Side-chain substitutions in a minibinder against a Cyanophyceae lysozyme

The target was a lysozyme from Cyanophyceae: MNNRTSYTIKSGDTLSEIAQRYLGTANRWQEITKDTGECFTENEARRLQIGQVVYLPSENHIKASNNHNQKISDNGLKFIADHEGMILHLYNDPANHATIGVGHLVHHGPIDGSESEEFKRGITKERAMEILRDDVKQAEKTVKKLVKVPLNQNQFDALVSFVFNIGETQFASSTLLAKLNNQDYNSVPSELNRWVHGSGKKLPGLINRRRDEGNLFQSKN

The starting design was a 64-residue minibinder: MTEFEKLYRYVLENYSDEEIREFLREELEGYRERRAAGLGEEDEEEEYLTFRRRLRDVYLELQQ

Backbone model:
């Protein structure tokens, strides 16, 4: 039984809920075993006792399953918005492109009157966050595709924030990813702190963001 | 020409700050390295969007 993780049953637990939380889907409850390696029958699963120890399948199997189903949390979106900034009216970004919300590209080129009446009037914070949730989907896909080891929610959110800033191709070739995929979770905060340069010098805003991403990655719950 | 390369050229032509030019050199070098390694070709829109976000990071630091 190499690398199996024990779990102690608490009030209100079911194997289905444990499987949803740790294995990514409730249907995998049948992979949870007794200390003998035997699976639970449905009758046994309905009669779990507080304090009873059950065992989750191998760590490699758990890791792969968790990554396939993750989405950024609302806390993770707020984290990105706090670091990217939010502007609730149309403006031209430094690339001279019409922009709104949390750095959302409206169209190439400057504001020219072709923008929606919604954007011309300005948007709410809630609407800016809806747009951001759509804009981060590519970074979510990148993290799910490239990270081959389990991530808890905070770790996933931190990496989505990082990838949103630097892009898939730089992430794919990073030492951070190589170390993380070798199960070296402890290196990730220090590897993040290497990504602080712009224009040949360290940028205070990036130093702070990478530190905060590292802290999020390390945080419990 | 990719959207990344068009945006790179726009920034080169419209900004004279040495910090922006150094940023551009770093970005172009990184872009070329990734392309030589077979990375990034299938995701040009993402390259473009993240370049914009990194440009904004540099630009904001210049205003401080």
């Amino acid at each position: 039984m190499n690398n199996r993780t024990s779990y102690t049953i608490k009030s209100g637990d079911t194997l289905s809920e444990i499987a949803q939380r740790y294995l990514g889907t409730a249907n995998r409850w049948q992979e949870i075993t007794k200390d003998t390696g035997e699976c639970f029958t449905e009758n046994e699963a309905r009669r779990l006792q507080i304090g009873q120890v059950v065992y989750l399948p191998s760590e490699n199997h758990i890791k792969a399953s968790n990554n396939h189903n993750q989405k950024i949390s609302d806390n993770g979106l707020k984290f990105i918005a706090d670091h990217e900034g939010m502007i609730l009216h149309l403006y031209n970004d430094p690339a001279n492109h019409a922009t709104i919300g949390v750095g959302h590209l409206v169209h190439h080129g400057p504001i020219d009157g072709s923008e929606s009446e919604e954007f011309k009037r300005g948007i709410t914070k809630e609407r800016a966050m809806e747009i951001l949730r759509d804009d981060v989907k590519q970074a979510e896909k990148t993290v799910k595709k490239l990270v081959k080891v389990p991530l808890n929610q905070n770790q996933f959110d931190a990496l989505v924030s990082f990838v949103f800033n630097i892009g898939e191709t730089q992430f794919a070739s990073s030492t951070l990813l190589a170390k993380l995929n070798n199960q070296d979770y402890n290196s990730v905060p220090s590897e993040l702190n290497r990504w602080v340069h712009g224009s040949g010098k360290k940028l205070p805003g990036l130093i702070n963001r990478r530190r905060d991403e590292g802290n999020l990655f390390q945080s419990k719950n | 020409m990719t959207e990344f390369e068009k945006l790179y050229r726009y920034v080169l032509e419209n900004y004279s700050d040495e910090e922006i030019r150094e940023f551009l050199r770093e970005e172009l070098e990184g872009y070329r390295e990734r392309r030589a390694a077979g990375l990034g070709e299938e995701d040009e829109e993402e390259e473009y969007l993240t370049f914009r976000r990194r440009l904004r990071d540099v630009y904001l630091e210049l205003q401080q």

None of these binders was made or assayed, and all structures and binding effects are computed predictions.

The first mutant, R52D, was predicted to weaken binding greatly. In the binder's third helix, R52 had formed a salt bridge with target D93, hydrogen-bonded to target T99 and the G103 backbone, and rested against target L105. Aspartate is much shorter and shares the charge of D93, so it probably could not sustain that network. The mutant could not be placed reliably on the target, and the starting design remained the incumbent.

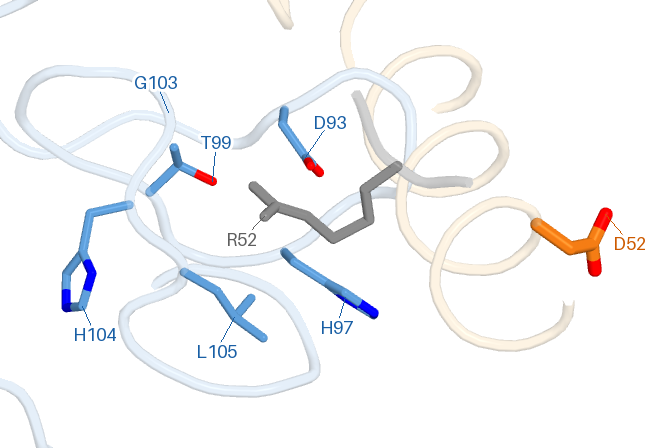
R52D laid onto the earlier pose near target D93, T99, G103 and L105, with the old side chain gray, the new one orange and target residues blue. These views use one predicted model apiece and draw its polar contacts as dashes; only those that persist from model to model count as bonds in the text.

Combining E22H and L55W was computed to be highly unfavorable. E22, in the binder's second helix, had touched target S199, while L55, in the third, had nestled against target P94 and A95. Tryptophan may have been too bulky there, but with no trustworthy model of the complex and both changes made together, neither could be singled out.

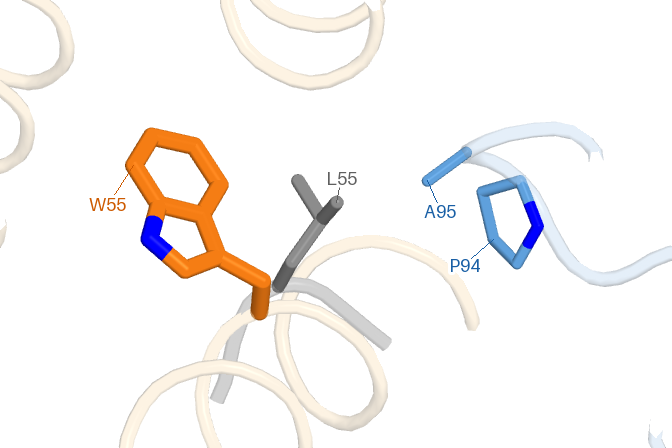
L55W beside target P94 and A95.

With L60R, predicted affinity increased, and the mutant became the incumbent. The leucine, near the end of the third helix, had made no consistent contact with the target. Arginine hydrogen-bonded to the backbone of target H83 and E84, probably helped by its reach and the fit between its donor groups and carbonyl oxygens. Binder R56 meanwhile traded its own bond to the E84 backbone for simple contact and sat near the like-charged target R209.

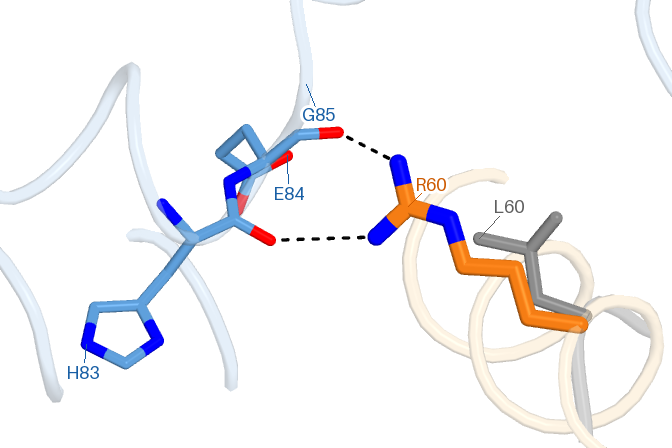
L60R with target H83, E84 and G85.

The pair D43N and Y48F was predicted to be beneficial, and both were carried forward. In the loop before the third helix, D43 had lain close to the equally negative target E168, and asparagine replaced that likely repulsion with a hydrogen bond. Binder F48 still lay against target H97 and H108 but lacked the tyrosine's hydrogen bond to H97, and binder R34 lost its bond to target T169. Charge relief was a plausible source of the gain, though neither substitution was tried alone.

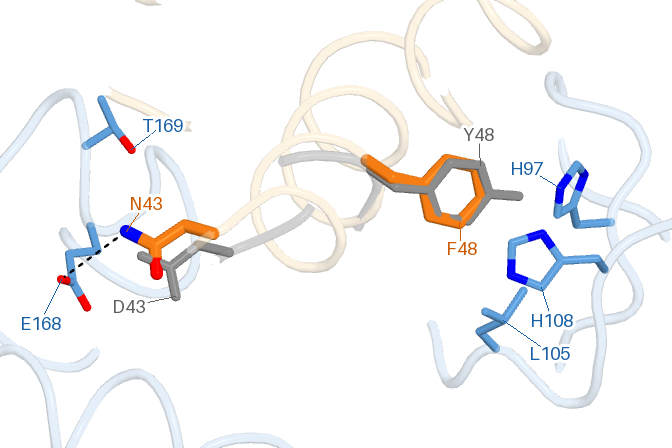
D43N and Y48F among target H97, H108, E168 and T169.

R54Q caused a large decrease in predicted affinity. This third-helix arginine had hydrogen-bonded to the backbone of target I166, whereas glutamine bonded to that of the adjacent N165. Since a backbone bond was present either way, the loss suggested that arginine's length or positive charge mattered.

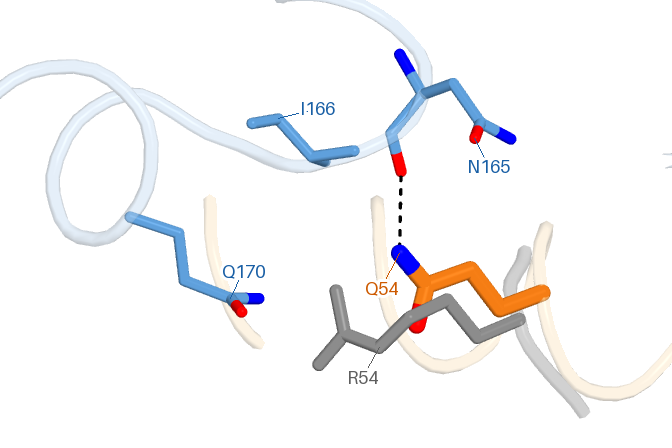
R54Q near target N165, I166 and Q170.

At the same position, R54A was predicted to be deleterious. Alanine gave up the bond to the target's I166 backbone and offered no lasting contact in exchange, again pointing to a role for the long, charged side chain. The contacts did not explain why it cost less than glutamine.

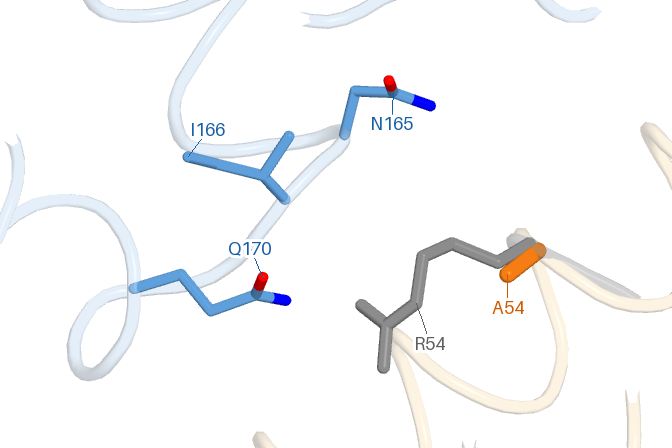
R54A near target N165, I166 and Q170.

Together, E26R and N43Y were predicted to weaken binding severely, and no dependable binding pose emerged. E26, in the second helix, had hydrogen-bonded to the backbone of target S199 and G200, and binder N43 to target E168. Arginine cannot accept backbone hydrogen bonds as glutamate can, and tyrosine is far larger than asparagine, so either substitution could have been responsible.

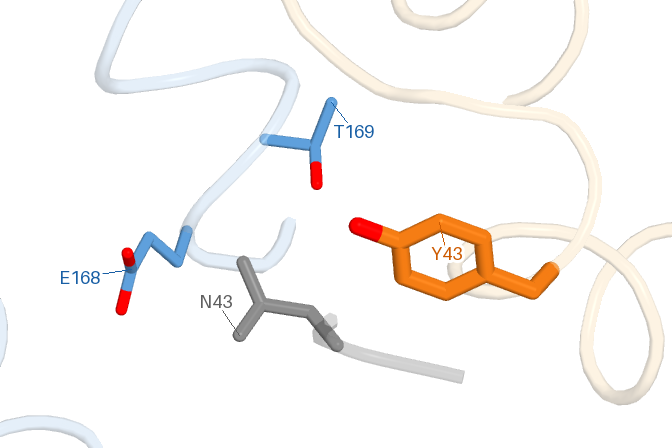
N43Y laid onto the earlier pose beside target E168 and T169.

E47R was predicted to be roughly neutral and was not kept. The third-helix glutamate had hydrogen-bonded to target T169, while arginine found no regular partner. Binder L39 also lost touch with T169, as binder Y15 gained contact with target P94. The bond from position 47 appeared dispensable in this design.

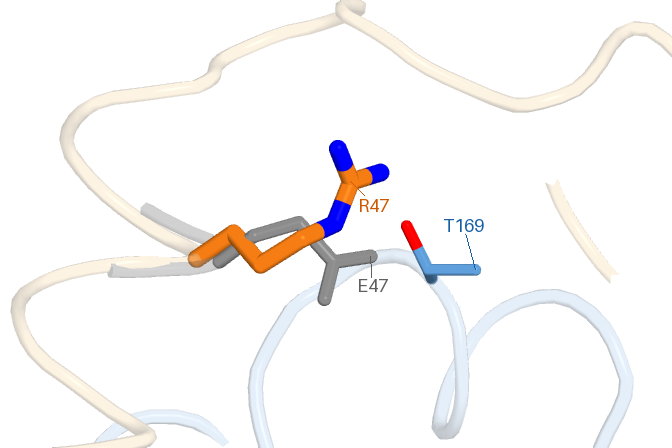
E47R next to target T169.

In the second helix, F23E was computed to be unfavorable. Phenylalanine had leaned on target S199; glutamate touched both G198 and S199 and hydrogen-bonded to the S199 backbone. However, binder E22 and E26 lost their contacts with S199. Another acid among those glutamates may have disturbed their hold on this target loop.

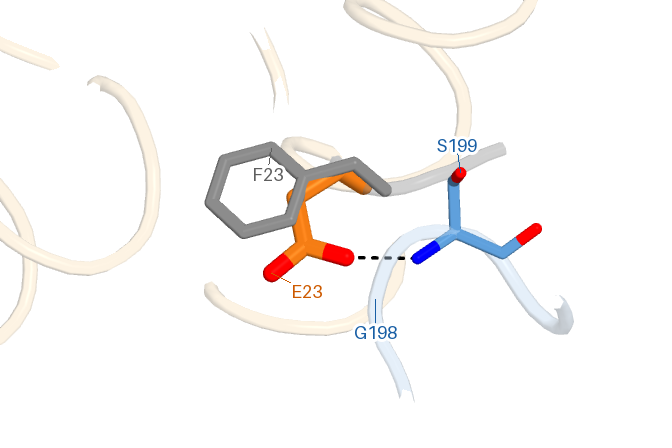
F23E with target G198 and S199.

D57H brought a large increase in predicted affinity and gave a new incumbent. The third-helix aspartate had hydrogen-bonded to target N165. Histidine instead settled against target H83, L206 and R209 and hydrogen-bonded to R209, suggesting that a polar ring filled this partly hydrophobic site better than a small acid. Contacts shifted along the binder's second helix too: F23 and E26 met target H197, and E26 exchanged a backbone bond with target S199 for one with G198.

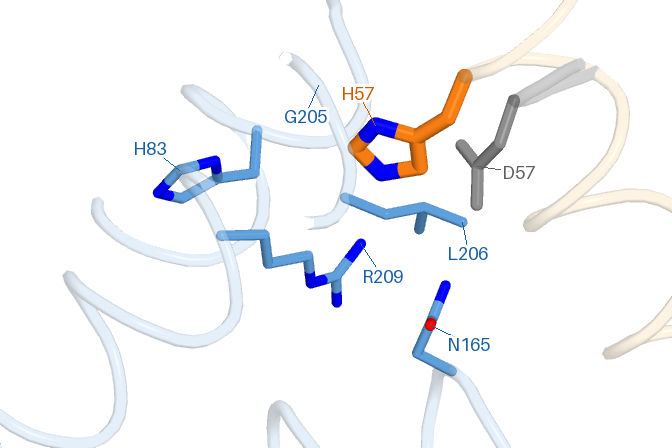
D57H among target H83, N165, L206 and R209.

Applied to the H57 incumbent, R54Q was again predicted to be strongly deleterious. This time arginine and glutamine both hydrogen-bonded to the target's N165 backbone, reinforcing the inference that arginine supplied more than that bond. Elsewhere, binder E3 lost its hold on target H108 and binder F23 moved from target H197 to S199, although binder E19 gained a salt bridge with target K201.

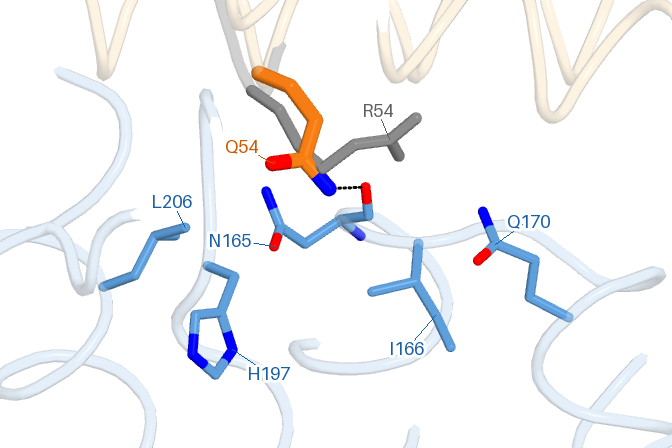
R54Q with target N165, I166, H197 and L206.

T50N, in the third helix, was computed to be very unfavorable. Threonine had fitted against target N165 and I166. Asparagine kept those contacts and added hydrogen bonds to the backbone of target F164 and G167, but binder F23 and E26 no longer rested on target H197. Accommodating the larger side chain may have shifted the binder at a cost the extra bonds could not repay.

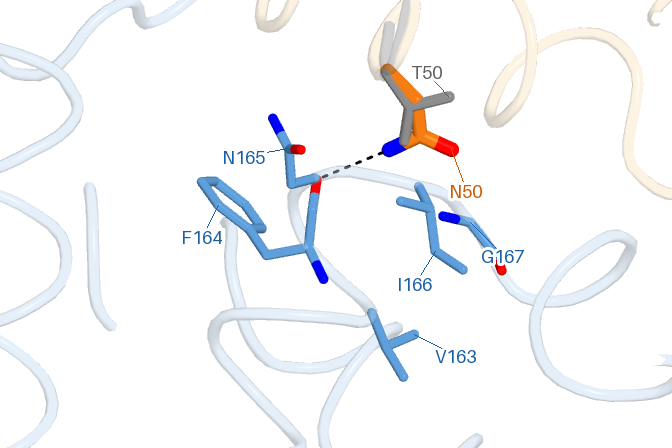
T50N against target F164, N165, I166 and G167.

Predicted affinity decreased sharply with E27T. The second-helix glutamate had touched and hydrogen-bonded to target H197, which threonine was presumably too short to reach. The neighboring binder E26 also lost its contact with H197 and its bond to the target's G198 backbone, and binder R56 lost a backbone bond to target E84.

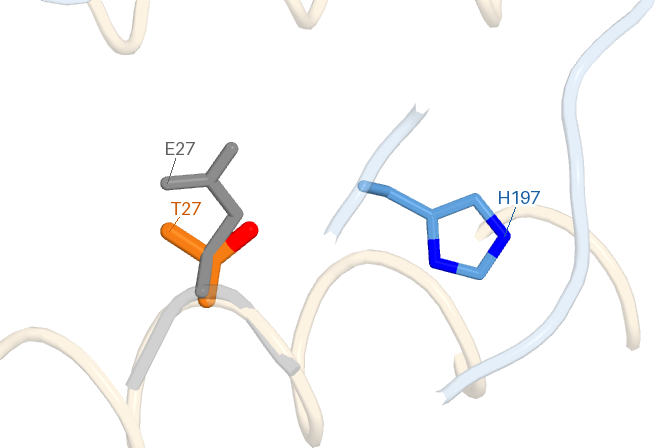
E27T beside target H197.

T50I was predicted to weaken binding substantially. Isoleucine retained threonine's contacts with target N165 and I166 and reached G167 as well, but binder F23 and E26 again came away from target H197. A polar and a nonpolar replacement had now fared similarly, suggesting that threonine's compact shape was what suited this site.

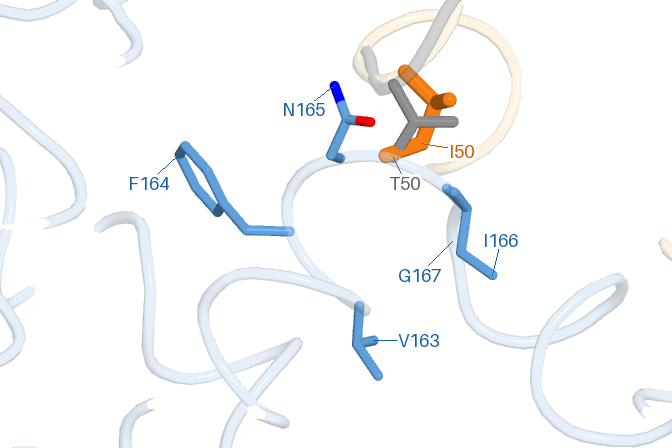
T50I against target N165, I166 and G167.

E47H was predicted to be highly deleterious. In this incumbent the glutamate only grazed target T169, and histidine made no persistent contact, so the local change explained little. Farther away, binder F23, E26 and E27 lost interactions with target H197. Since arginine had been tolerated in an earlier incumbent, the penalty might have reflected histidine itself or the changed background.

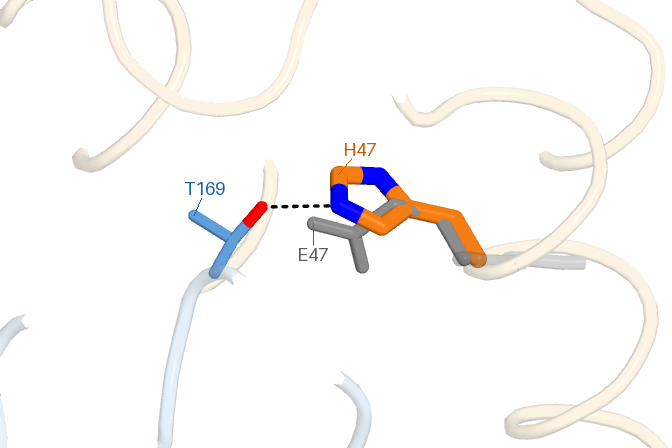
E47H next to target T169.

L24A was predicted to strengthen binding and was adopted. Neither leucine nor alanine at this second-helix position engaged the target consistently, but binder E47 gained a hydrogen bond to target T169, and binder L55 came against target A95. The smaller side chain may have let the helices settle differently, though the contacts did not establish a cause.

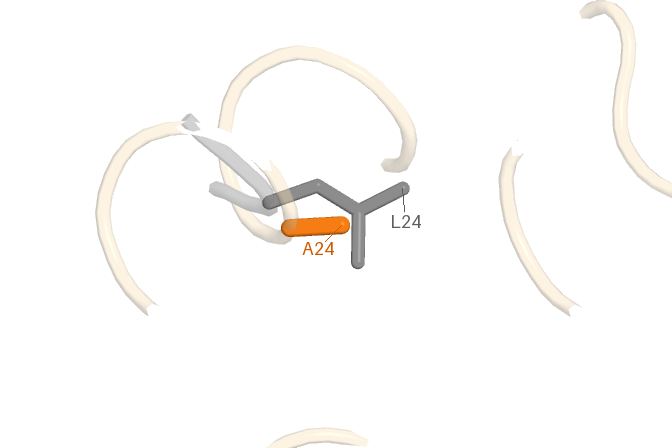
L24A, with no target residue close enough to be drawn.

Y10Q decreased predicted affinity by a wide margin. In the first helix, tyrosine had lain against target A95 and N96, whereas glutamine merely brushed A95 and H97. Binder E19 also lost contact with target K202, and binder F23 and E26 no longer rested on target H197. The broad ring probably provided support that a slim, flexible amide could not.

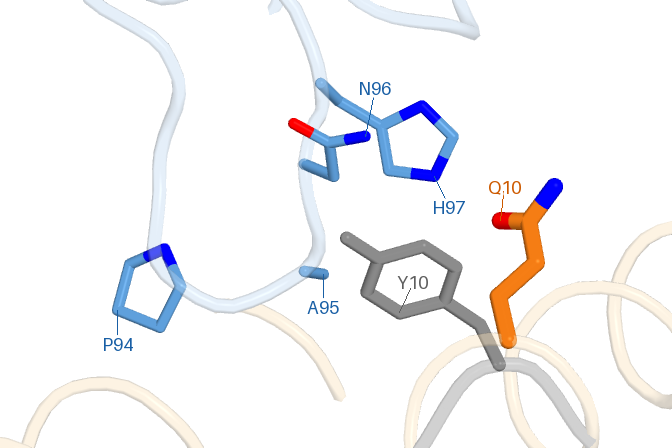
Y10Q near target P94, A95, N96 and H97.

The best design overall carried L24A, D43N, Y48F, D57H and L60R, and was predicted to bind far better than the start, with a confidently modelled interface: MTEFEKLYRYVLENYSDEEIREFAREELEGYRERRAAGLGEENEEEEFLTFRRRLRHVYRELQQ

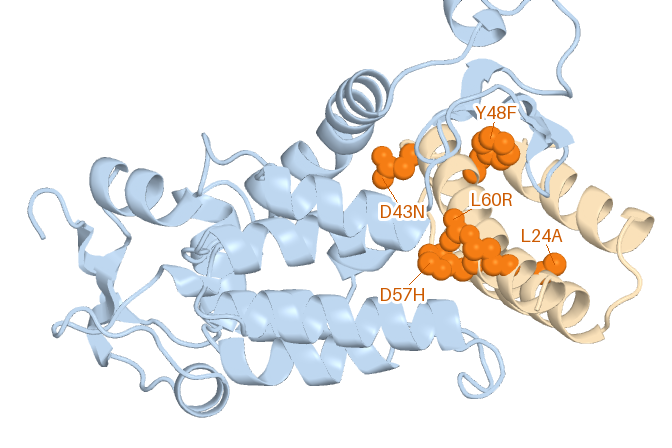
The final complex, with the target pale blue, the binder pale orange and the side chains that differ from the start as orange spheres.

The predictions favored an interface built around the binder's third helix. It called for arginine at 52 facing target D93, arginines at 54 and 60 reaching the target's backbone, histidine at 57 against target H83, L206 and R209, and a compact threonine at 50. The other helices did best with aromatic rings at 10 and 23, alanine at 24, and glutamate at 27, although that glutamate's bond to target H197 was not evident in the final model. Asparagine at 43 and phenylalanine at 48 were favored as a pair.

The predictions argued against reversing the charge at binder position 52, shortening 27 or 54, enlarging 50, and placing glutamine at 10, glutamate at 23 or histidine at 47. E22H with L55W, and E26R with N43Y, were disfavored as pairs. Extra hydrogen bonds did not guarantee a predicted gain, and once H57 was present, every disfavored mutant lost some contact between the binder's second helix and target H197, suggesting that this contact was worth preserving.